A helical minibinder against a Nonomuraea DUF2283 protein

The starting design was an 84-residue minibinder that laid its first and third helices against a DUF2283 domain-containing protein from Nonomuraea. Every structure described here was computed, and every gain, loss or lack of change was a calculated estimate rather than a measurement.

Target sequence: MSFPRTAGCPSWCAEPHQEPGRPHFANLDLVEHLDDSDCLVEVNVQQFDGRGVVLVLFTDRDGEISRVEMSQEAAGVVGYILREFDRRGAKEFGHLLFEAAQLLEVTQ

Starting binder sequence: KKLNKKIFKKFLKKLIKLLKEFMDAEDEEEQEEIEEDIEELIDDFAEEVEDEDDEDDEELEELGENITEAARNILIILKKLNKR

The predicted pose of the binder on its target:
Amino acid sequence: MSFPRTAGCPSWCAEPHQEPGRPHFANLDLVEHLDDSDCLVEVNVQQFDGRGVVLVLFTDRDGEISRVEMSQEAAGVVGYILREFDRRGAKEFGHLLFEAAQLLEVTQ
Amino acid sequence: KKLNKKIFKKFLKKLIKLLKEFMDAEDEEEQEEIEEDIEELIDDFAEEVEDEDDEDDEELEELGENITEAARNILIILKKLNKR
Repeated sequence: MSFPRTAGCPSWCAEPHQEPGRPHFANLDLVEHLDDSDCLVEVNVQQFDGRGVVLVLFTDRDGEISRVEMSQEAAGVVGYILREFDRRGAKEFGHLLFEAAQLLEVTQ
Repeated sequence: KKLNKKIFKKFLKKLIKLLKEFMDAEDEEEQEEIEEDIEELIDDFAEEVEDEDDEDDEELEELGENITEAARNILIILKKLNKR
């Protein structure tokens, strides 16, 4: 049984790849654990041409989006450090970032 | 990791301490002072990595850059989370 040429998608990828050149992508979590429904925190993983990034998006009450883009290695360090803080969800967020880095690390 | 654990370990320990102080700060003026200390610590670390006689080790330089980037991103993340 042969695979299609796009069958090389990582197991975490939710991108349909109907066209070539689209990055692999997954939303790992949309975090709204706080009682502020107008603020969103998203953690995504992307991989293009073998290069993986972890993307964190913060949407504030005014709809302003702040973006933090990290390499796989940087996200792992950030996640490791954030696990030292048990305040305002930082610890849980650190676990999520560490998971994101692990997903990208095992993807070949 | 194949890096000189001493300089990375020393940096991370100081960084975590300052980040905890940042989270515990009582007002914006104290937060700004601690933020400046964190930026200075990051700059000093970057210089220390550049000044190592082992700079011909490409893995050391790459990891140092990743840690520096991570430290700046941690501060941004904590500021957003601390707002709540």

Helix 3 supplied most of the interface. Its Asn66, Glu69, Ala70, Ile74 and Leu78 followed a target helix from Glu73 to Leu82, while its Asn73, Ile77 and Lys80 reached the target's strands. From helix 1, Leu19 and Lys20 rested on the target's loop residue Phe85, and Met23 lay against target Arg87. Each candidate was made from the best design so far, called the reference, and compared with it.

The first candidate carried I77V, L78M and R84Q. Binder Ile77 had sat against target Phe58 and Phe93, and Leu78 against target Leu82, while Arg84 had no steady partner. Predicted affinity fell, and the mutations were dropped. The binder could not be placed reliably, so there were no new contacts to explain the loss.

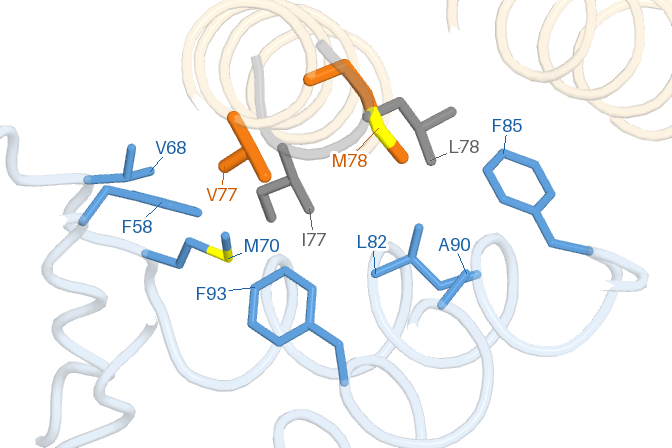
I77V and L78M near target Phe58, Leu82 and Phe93, with old side chains gray, new ones orange and target residues blue. The close-ups each come from a single predicted structure, whose polar contacts are dashed; the text goes by what most predictions agree on, which may be fewer bonds.

Next came N66G, L78V and L81M, where the old residues had touched target Glu73, Leu82 and, faintly, Phe58, respectively. The set was predicted to improve binding and became the reference. Binder Gly66 only grazed the target, but Val78 met target Phe85 and Met81 reached target Leu34 and Ala90. The flexible methionine may have found nonpolar surface that leucine missed, although its contribution was not isolated.

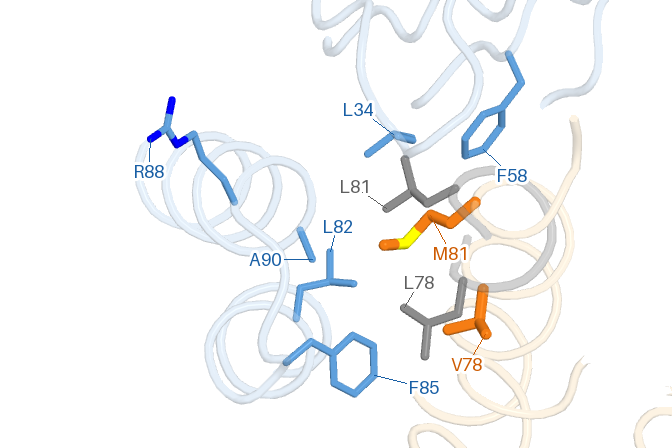
L81M and L78V among target Leu34, Leu82, Phe85 and Ala90.

A70N, N73K and I77V altered the middle of helix 3. Binder Ala70 had faced target Ala74 and Val77, Asn73 had touched target Val68 and Met70 and hydrogen-bonded to the backbone between them, and Ile77 had retained its two phenylalanine partners. The predicted loss was large, and the reference stood. No dependable pose emerged, but bringing an amide and a charge onto largely nonpolar surface could have been costly.

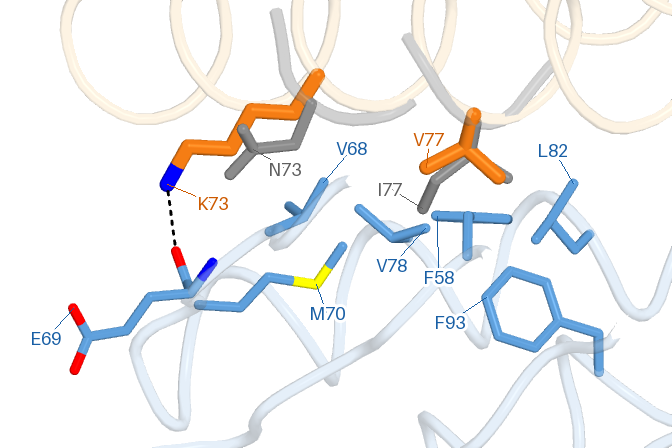
I77V and N73K beside target Phe58, Val68, Met70 and Phe93.

The single mutation I74A trimmed a side chain that had contacted target Val78, Ile81 and Leu82. Predicted affinity rose, and the alanine was carried forward. It still touched target Val78, and over on helix 1, binder Asp24 gained a salt bridge to target Arg87. Less bulk against the target helix probably let the whole binder settle more comfortably.

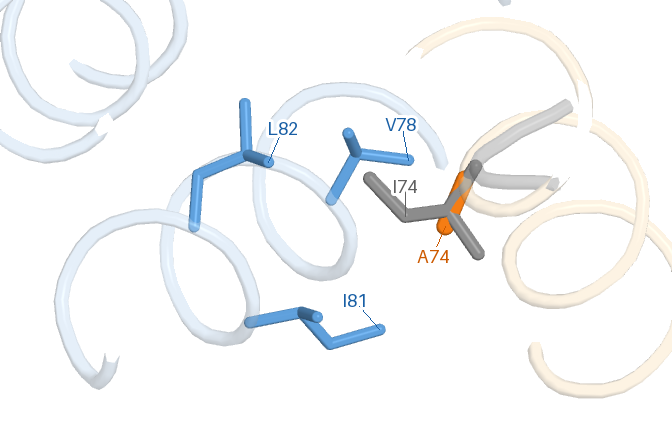
I74A facing target Val78, Ile81 and Leu82.

M81Q replaced the methionine that lay against target Ala90 and Phe93 and made a backbone hydrogen bond to target His33. It was predicted to be severely damaging and was not kept. The glutamine only brushed target Val41, Arg88 and Phe93, and binder Lys20 lost its hydrogen bond to the backbone of target Glu84. Since the two side chains are similar in length, nonpolar character was probably what this site needed.

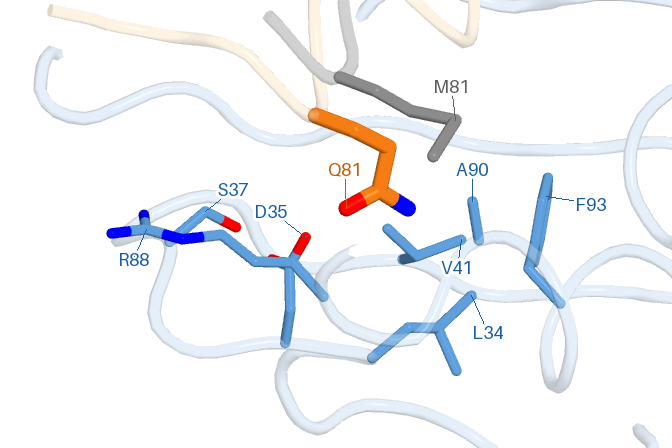
M81Q with target Val41, Arg88, Ala90 and Phe93.

Another candidate combined K20I, M23Q and R84N. Binder Lys20 and Met23 had both leaned on target Phe85 and made hydrogen bonds involving target Glu84 and Arg87, respectively, whereas Arg84 had been free. Predicted affinity dropped sharply, and the set was discarded. Without a trustworthy pose, a weakened hold on the target loop was only a plausible explanation.

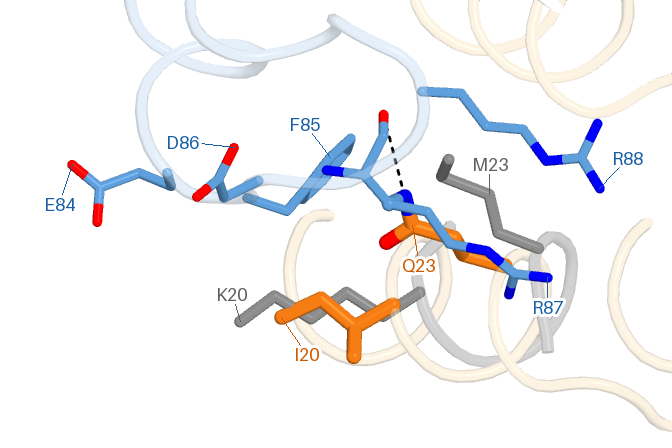
M23Q and K20I along the target segment from Glu84 to Arg88.

L15V, N73L and I77V followed. Binder Leu15 had grazed target Ile81, Asn73 had lain on target Val68 and Met70, and Ile77 on target Phe58 and Phe93. This combination was predicted to be advantageous and became the reference. Binder Val15 had no steady contact, Leu73 sat on target Met70, Val77 kept both aromatic partners, and Lys80 picked up target Val68. Leucine may have suited the nonpolar strand surface better than asparagine. I77V had also appeared in two losing candidates, a reminder that a group's result cannot be assigned to each member.

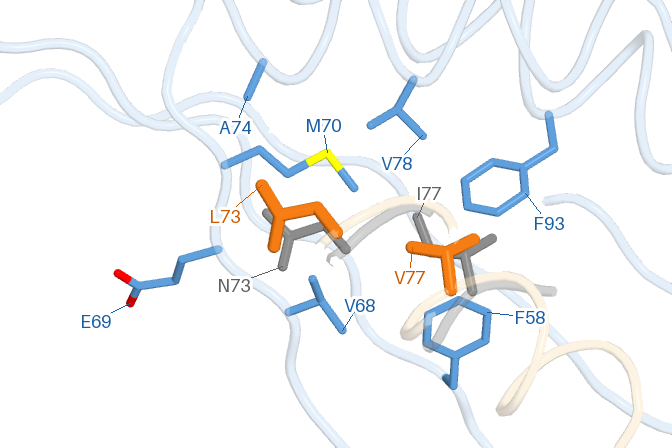
I77V and N73L against target Phe58, Val68, Met70 and Phe93.

L19W, L73M and K80Q involved both contacting helices. Binder Leu19 had touched target Phe85, Leu73 had touched target Met70, and Lys80 had stretched over target Phe58 and Val68 to hydrogen-bond with Ser66. Together they were predicted to impair binding greatly, and none was retained. The complex could not be modelled with confidence, leaving crowding by the tryptophan as one untested possibility.

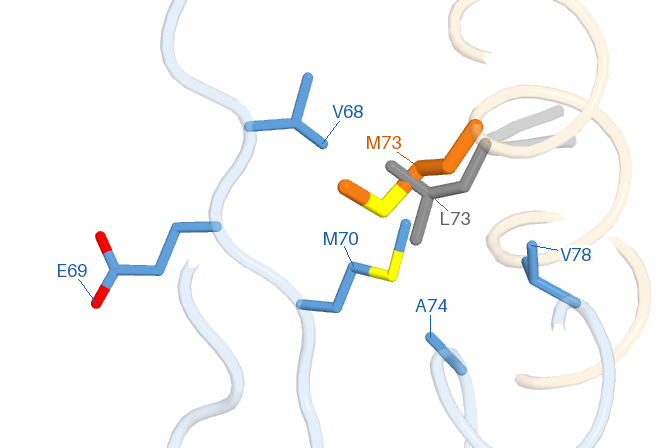
L73M near target Val68, Met70 and Ala74.

In L19I, M23L and A70L, the first two mutations changed residues resting on target Phe85, with Met23 also engaging target Arg87, and the third enlarged the alanine facing target Ala74 and Val77. A large predicted loss left the reference in place. No reliable pose was found. Leucine at binder position 70 may have wedged the helices apart, though the changes beside the loop could also have mattered.

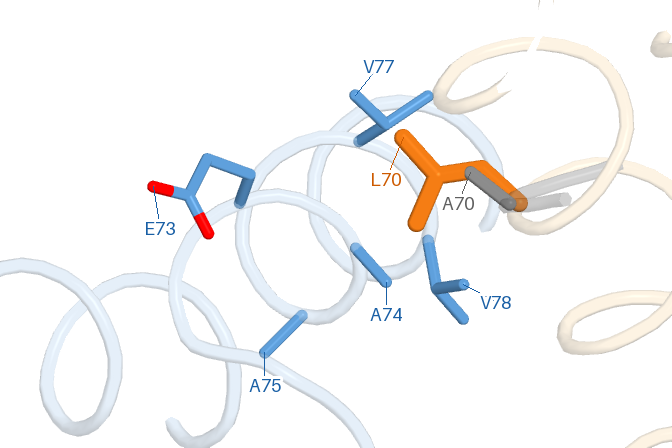
A70L laid onto the earlier design's pose, near target Ala74, Val77 and Val78.

I16K, K20H and D24A all lay in helix 1. Binder Ile16 had touched target Ile81, Glu84 and Phe85. Lys20 had by then added a salt bridge with target Asp86 to its loop contacts, and Asp24 had paired with target Arg87. Predicted affinity fell steeply, and the candidate was set aside. Binder Lys16 formed a hydrogen bond to target Tyr80 and a salt bridge to target Glu84, but His20 kept only target Phe85 and Ala24 scarcely reached target Arg87. Helix 3 also lost some packing. The new polar links apparently could not repay what had been given up.

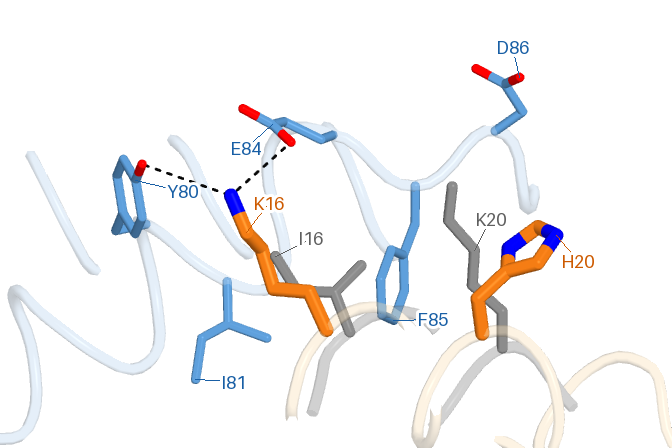
I16K and K20H with target Tyr80, Glu84, Phe85 and Asp86.

A70G alone removed the methyl group facing target Ala74 and Val77. It was predicted to be tolerated, with no clear change, so the reference kept alanine. Glycine only skimmed the target helix. Binder Glu69 gained contacts with target Ser71 and Ala74, and binder Val77 with target Leu82, while binder Ala74 and Met81 lost some packing. These shifts seemed to cancel.

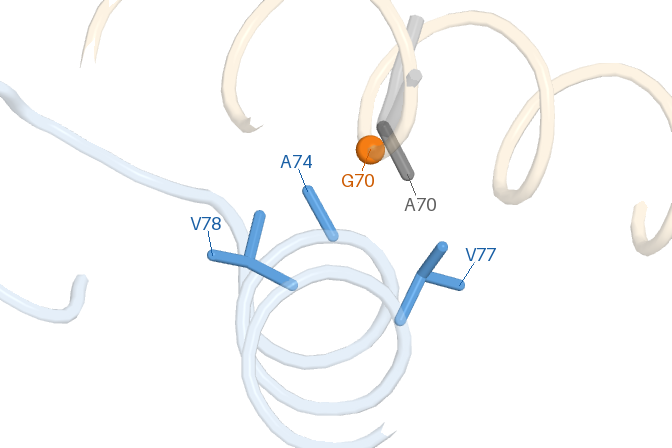
A70G opposite target Ala74, Val77 and Val78.

The next candidate joined I16W, D24E and A70S. Binder Ile16 had contacted target Ile81, Glu84 and Phe85, Asp24 had bridged to target Arg87, and Ala70 had met target Ala74 and Val77. The result was a predicted loss, and the reference was unchanged. Tryptophan and serine kept their predecessors' partners, but glutamate did not hold the salt bridge. Binder Lys20 lost its hydrogen bond, and binder Ala74 and Val78 lost contact with target Ile81 and Phe85. Larger side chains may have disturbed the fit even though charge was conserved.

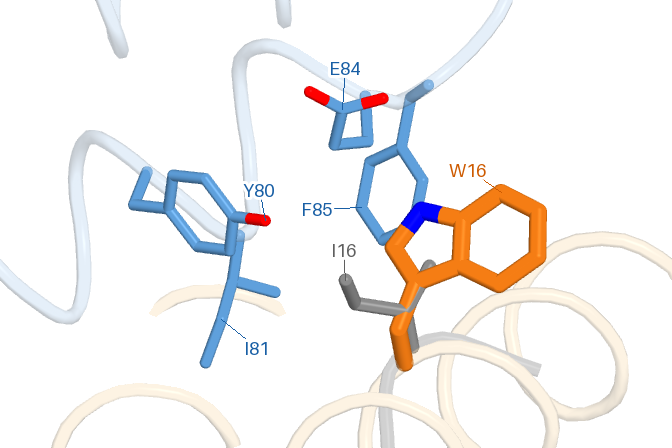
I16W beside target Tyr80, Ile81, Glu84 and Phe85.

G66H, A70G and N82A were then tried together. Of the old residues, only Ala70 had steady contacts, with target Ala74 and Val77. The candidate brought a predicted gain and became the reference. Binder His66 settled against target Glu73 and binder Glu69 against target Ala74, while Gly70 lightly touched the target helix and Ala82 had no steady partner. Because A70G alone had been neutral, the histidine contact was a reasonable explanation, but alanine's preference for helices could also have helped at position 82.

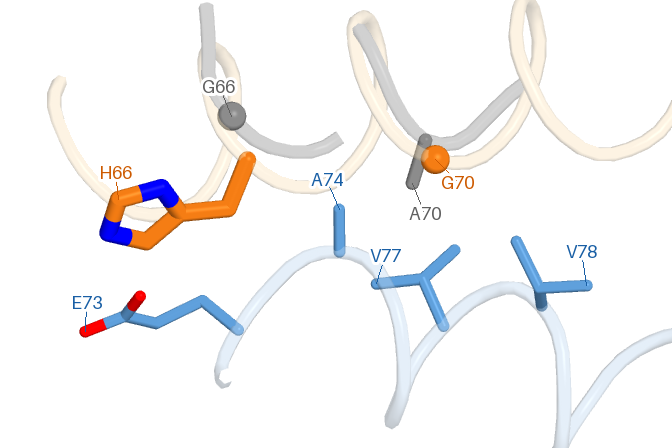
A70G and G66H along target Glu73, Ala74, Val77 and Val78.

L12I moved the branch point of a side chain that had touched target Tyr80 and Ile81. Predicted affinity stayed about level, and leucine was retained. Isoleucine kept only target Tyr80, suggesting that the other contact contributed little from this edge of the interface.

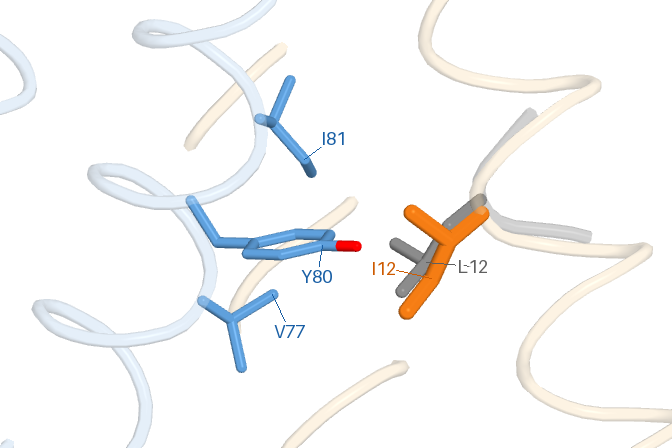
L12I near target Val77, Tyr80 and Ile81.

V15Y, V78N and R84Q came next. Binder Val78 had rested on target Phe85, while Val15 and Arg84 had only grazed target Ile81 and Arg61, respectively. The set was predicted to be strongly damaging and was dropped. Binder Tyr15 reached target Ile81, but Asn78 hardly touched target Leu82 and Phe85, Gln84 had no steady partner, and the salt bridges to target Asp86 and Arg87 disappeared. A polar amide at a nonpolar contact was a likely liability, though the bulky tyrosine might also have shifted helix 1.

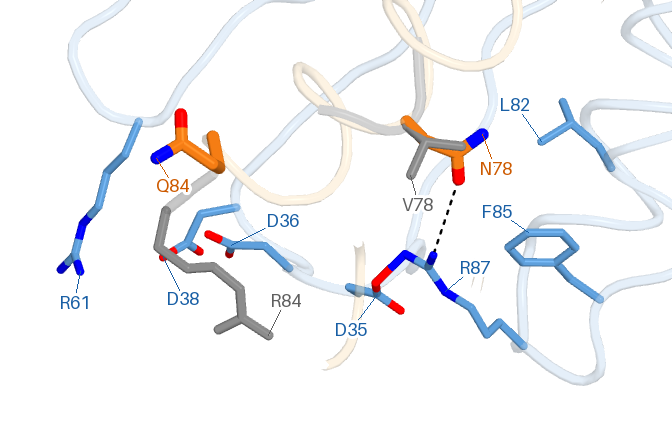
V78N and R84Q with target Arg61, Leu82, Phe85 and Arg87.

K80E reversed the charge of the residue that lay over target Phe58 and Val68 and hydrogen-bonded to target Ser66. Predicted binding was essentially unchanged, and lysine stayed. Glutamate preserved the contacts with target Phe58 and Ser66, so a nonpolar stem with a polar tip seemed to matter more than the sign of the charge.

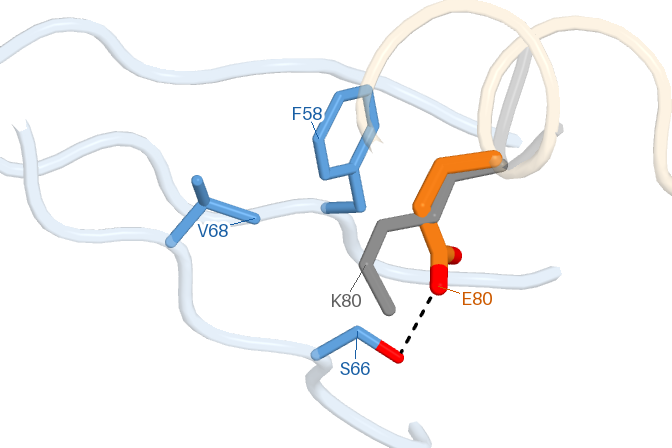
K80E over target Phe58, Ser66 and Val68.

K20Q removed the charge from the lysine that engaged the target's Glu84 backbone, Phe85 ring and Asp86 carboxylate. The mutation was predicted to be neutral and was not adopted. Glutamine stayed on target Phe85 and hydrogen-bonded to the backbone of target Asp86, while binder Ile16 gained contact with target Phe85. A long, uncharged hydrogen-bonding side chain could apparently stand in for lysine.

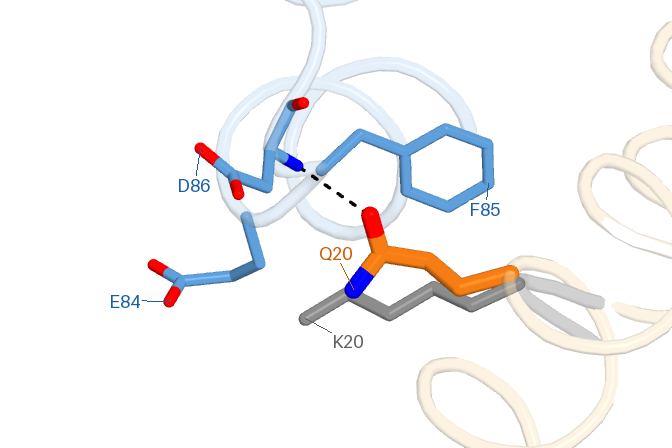
K20Q beside target Glu84, Phe85 and Asp86.

The best design overall was the reference established by G66H, A70G and N82A. Relative to the start it carried L15V, N66H, A70G, N73L, I74A, I77V, L78V, L81M and N82A. Its predicted binding was far better than that of the starting design, and its interface was modelled with confidence.

Final binder sequence: KKLNKKIFKKFLKKVIKLLKEFMDAEDEEEQEEIEEDIEELIDDFAEEVEDEDDEDDEELEELGEHITEGARLALIVVKKMAKR

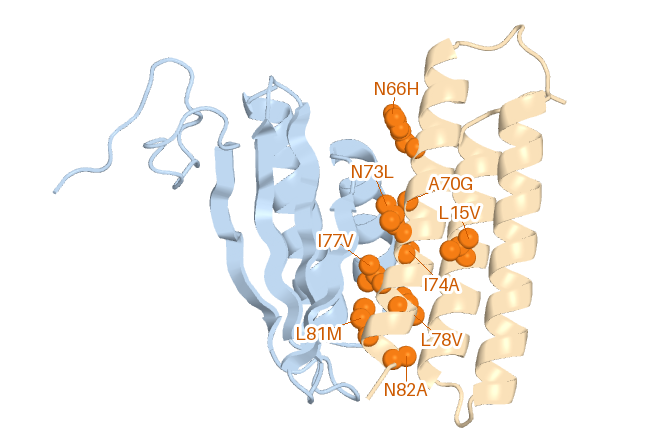
The final complex, with the target pale blue, the binder pale orange and side chains that differ from the start shown as orange spheres.

Against this target, the predictions favored small residues facing the target helix: alanine or glycine at binder position 70 and alanine at 74. Around them they favored nonpolar side chains, with binder Leu73 on target Met70, binder Val77 on target Phe58 and Phe93, and binder Val78 on target Phe85. Binder Met81, against target Leu82, Ala90 and Phe93, gave the clearest case for hydrophobic character. Toward the edges, binder His66 lay on target Glu73, position 80 accepted either lysine or glutamate, and position 12 either leucine or isoleucine.

On helix 1, the predictions favored keeping Ile16, Leu19 and Met23 against the target's stretch from Ile81 to Arg87, with lysine or glutamine at position 20 to hydrogen-bond to the loop backbone and Asp24 to pair with target Arg87. They argued most directly against glutamine at binder position 81 and the bulk of isoleucine at 74. Anything larger than alanine at 70, a polar residue at 78, and several simultaneous changes facing the target loop also looked best avoided, although that evidence came only from combined mutations.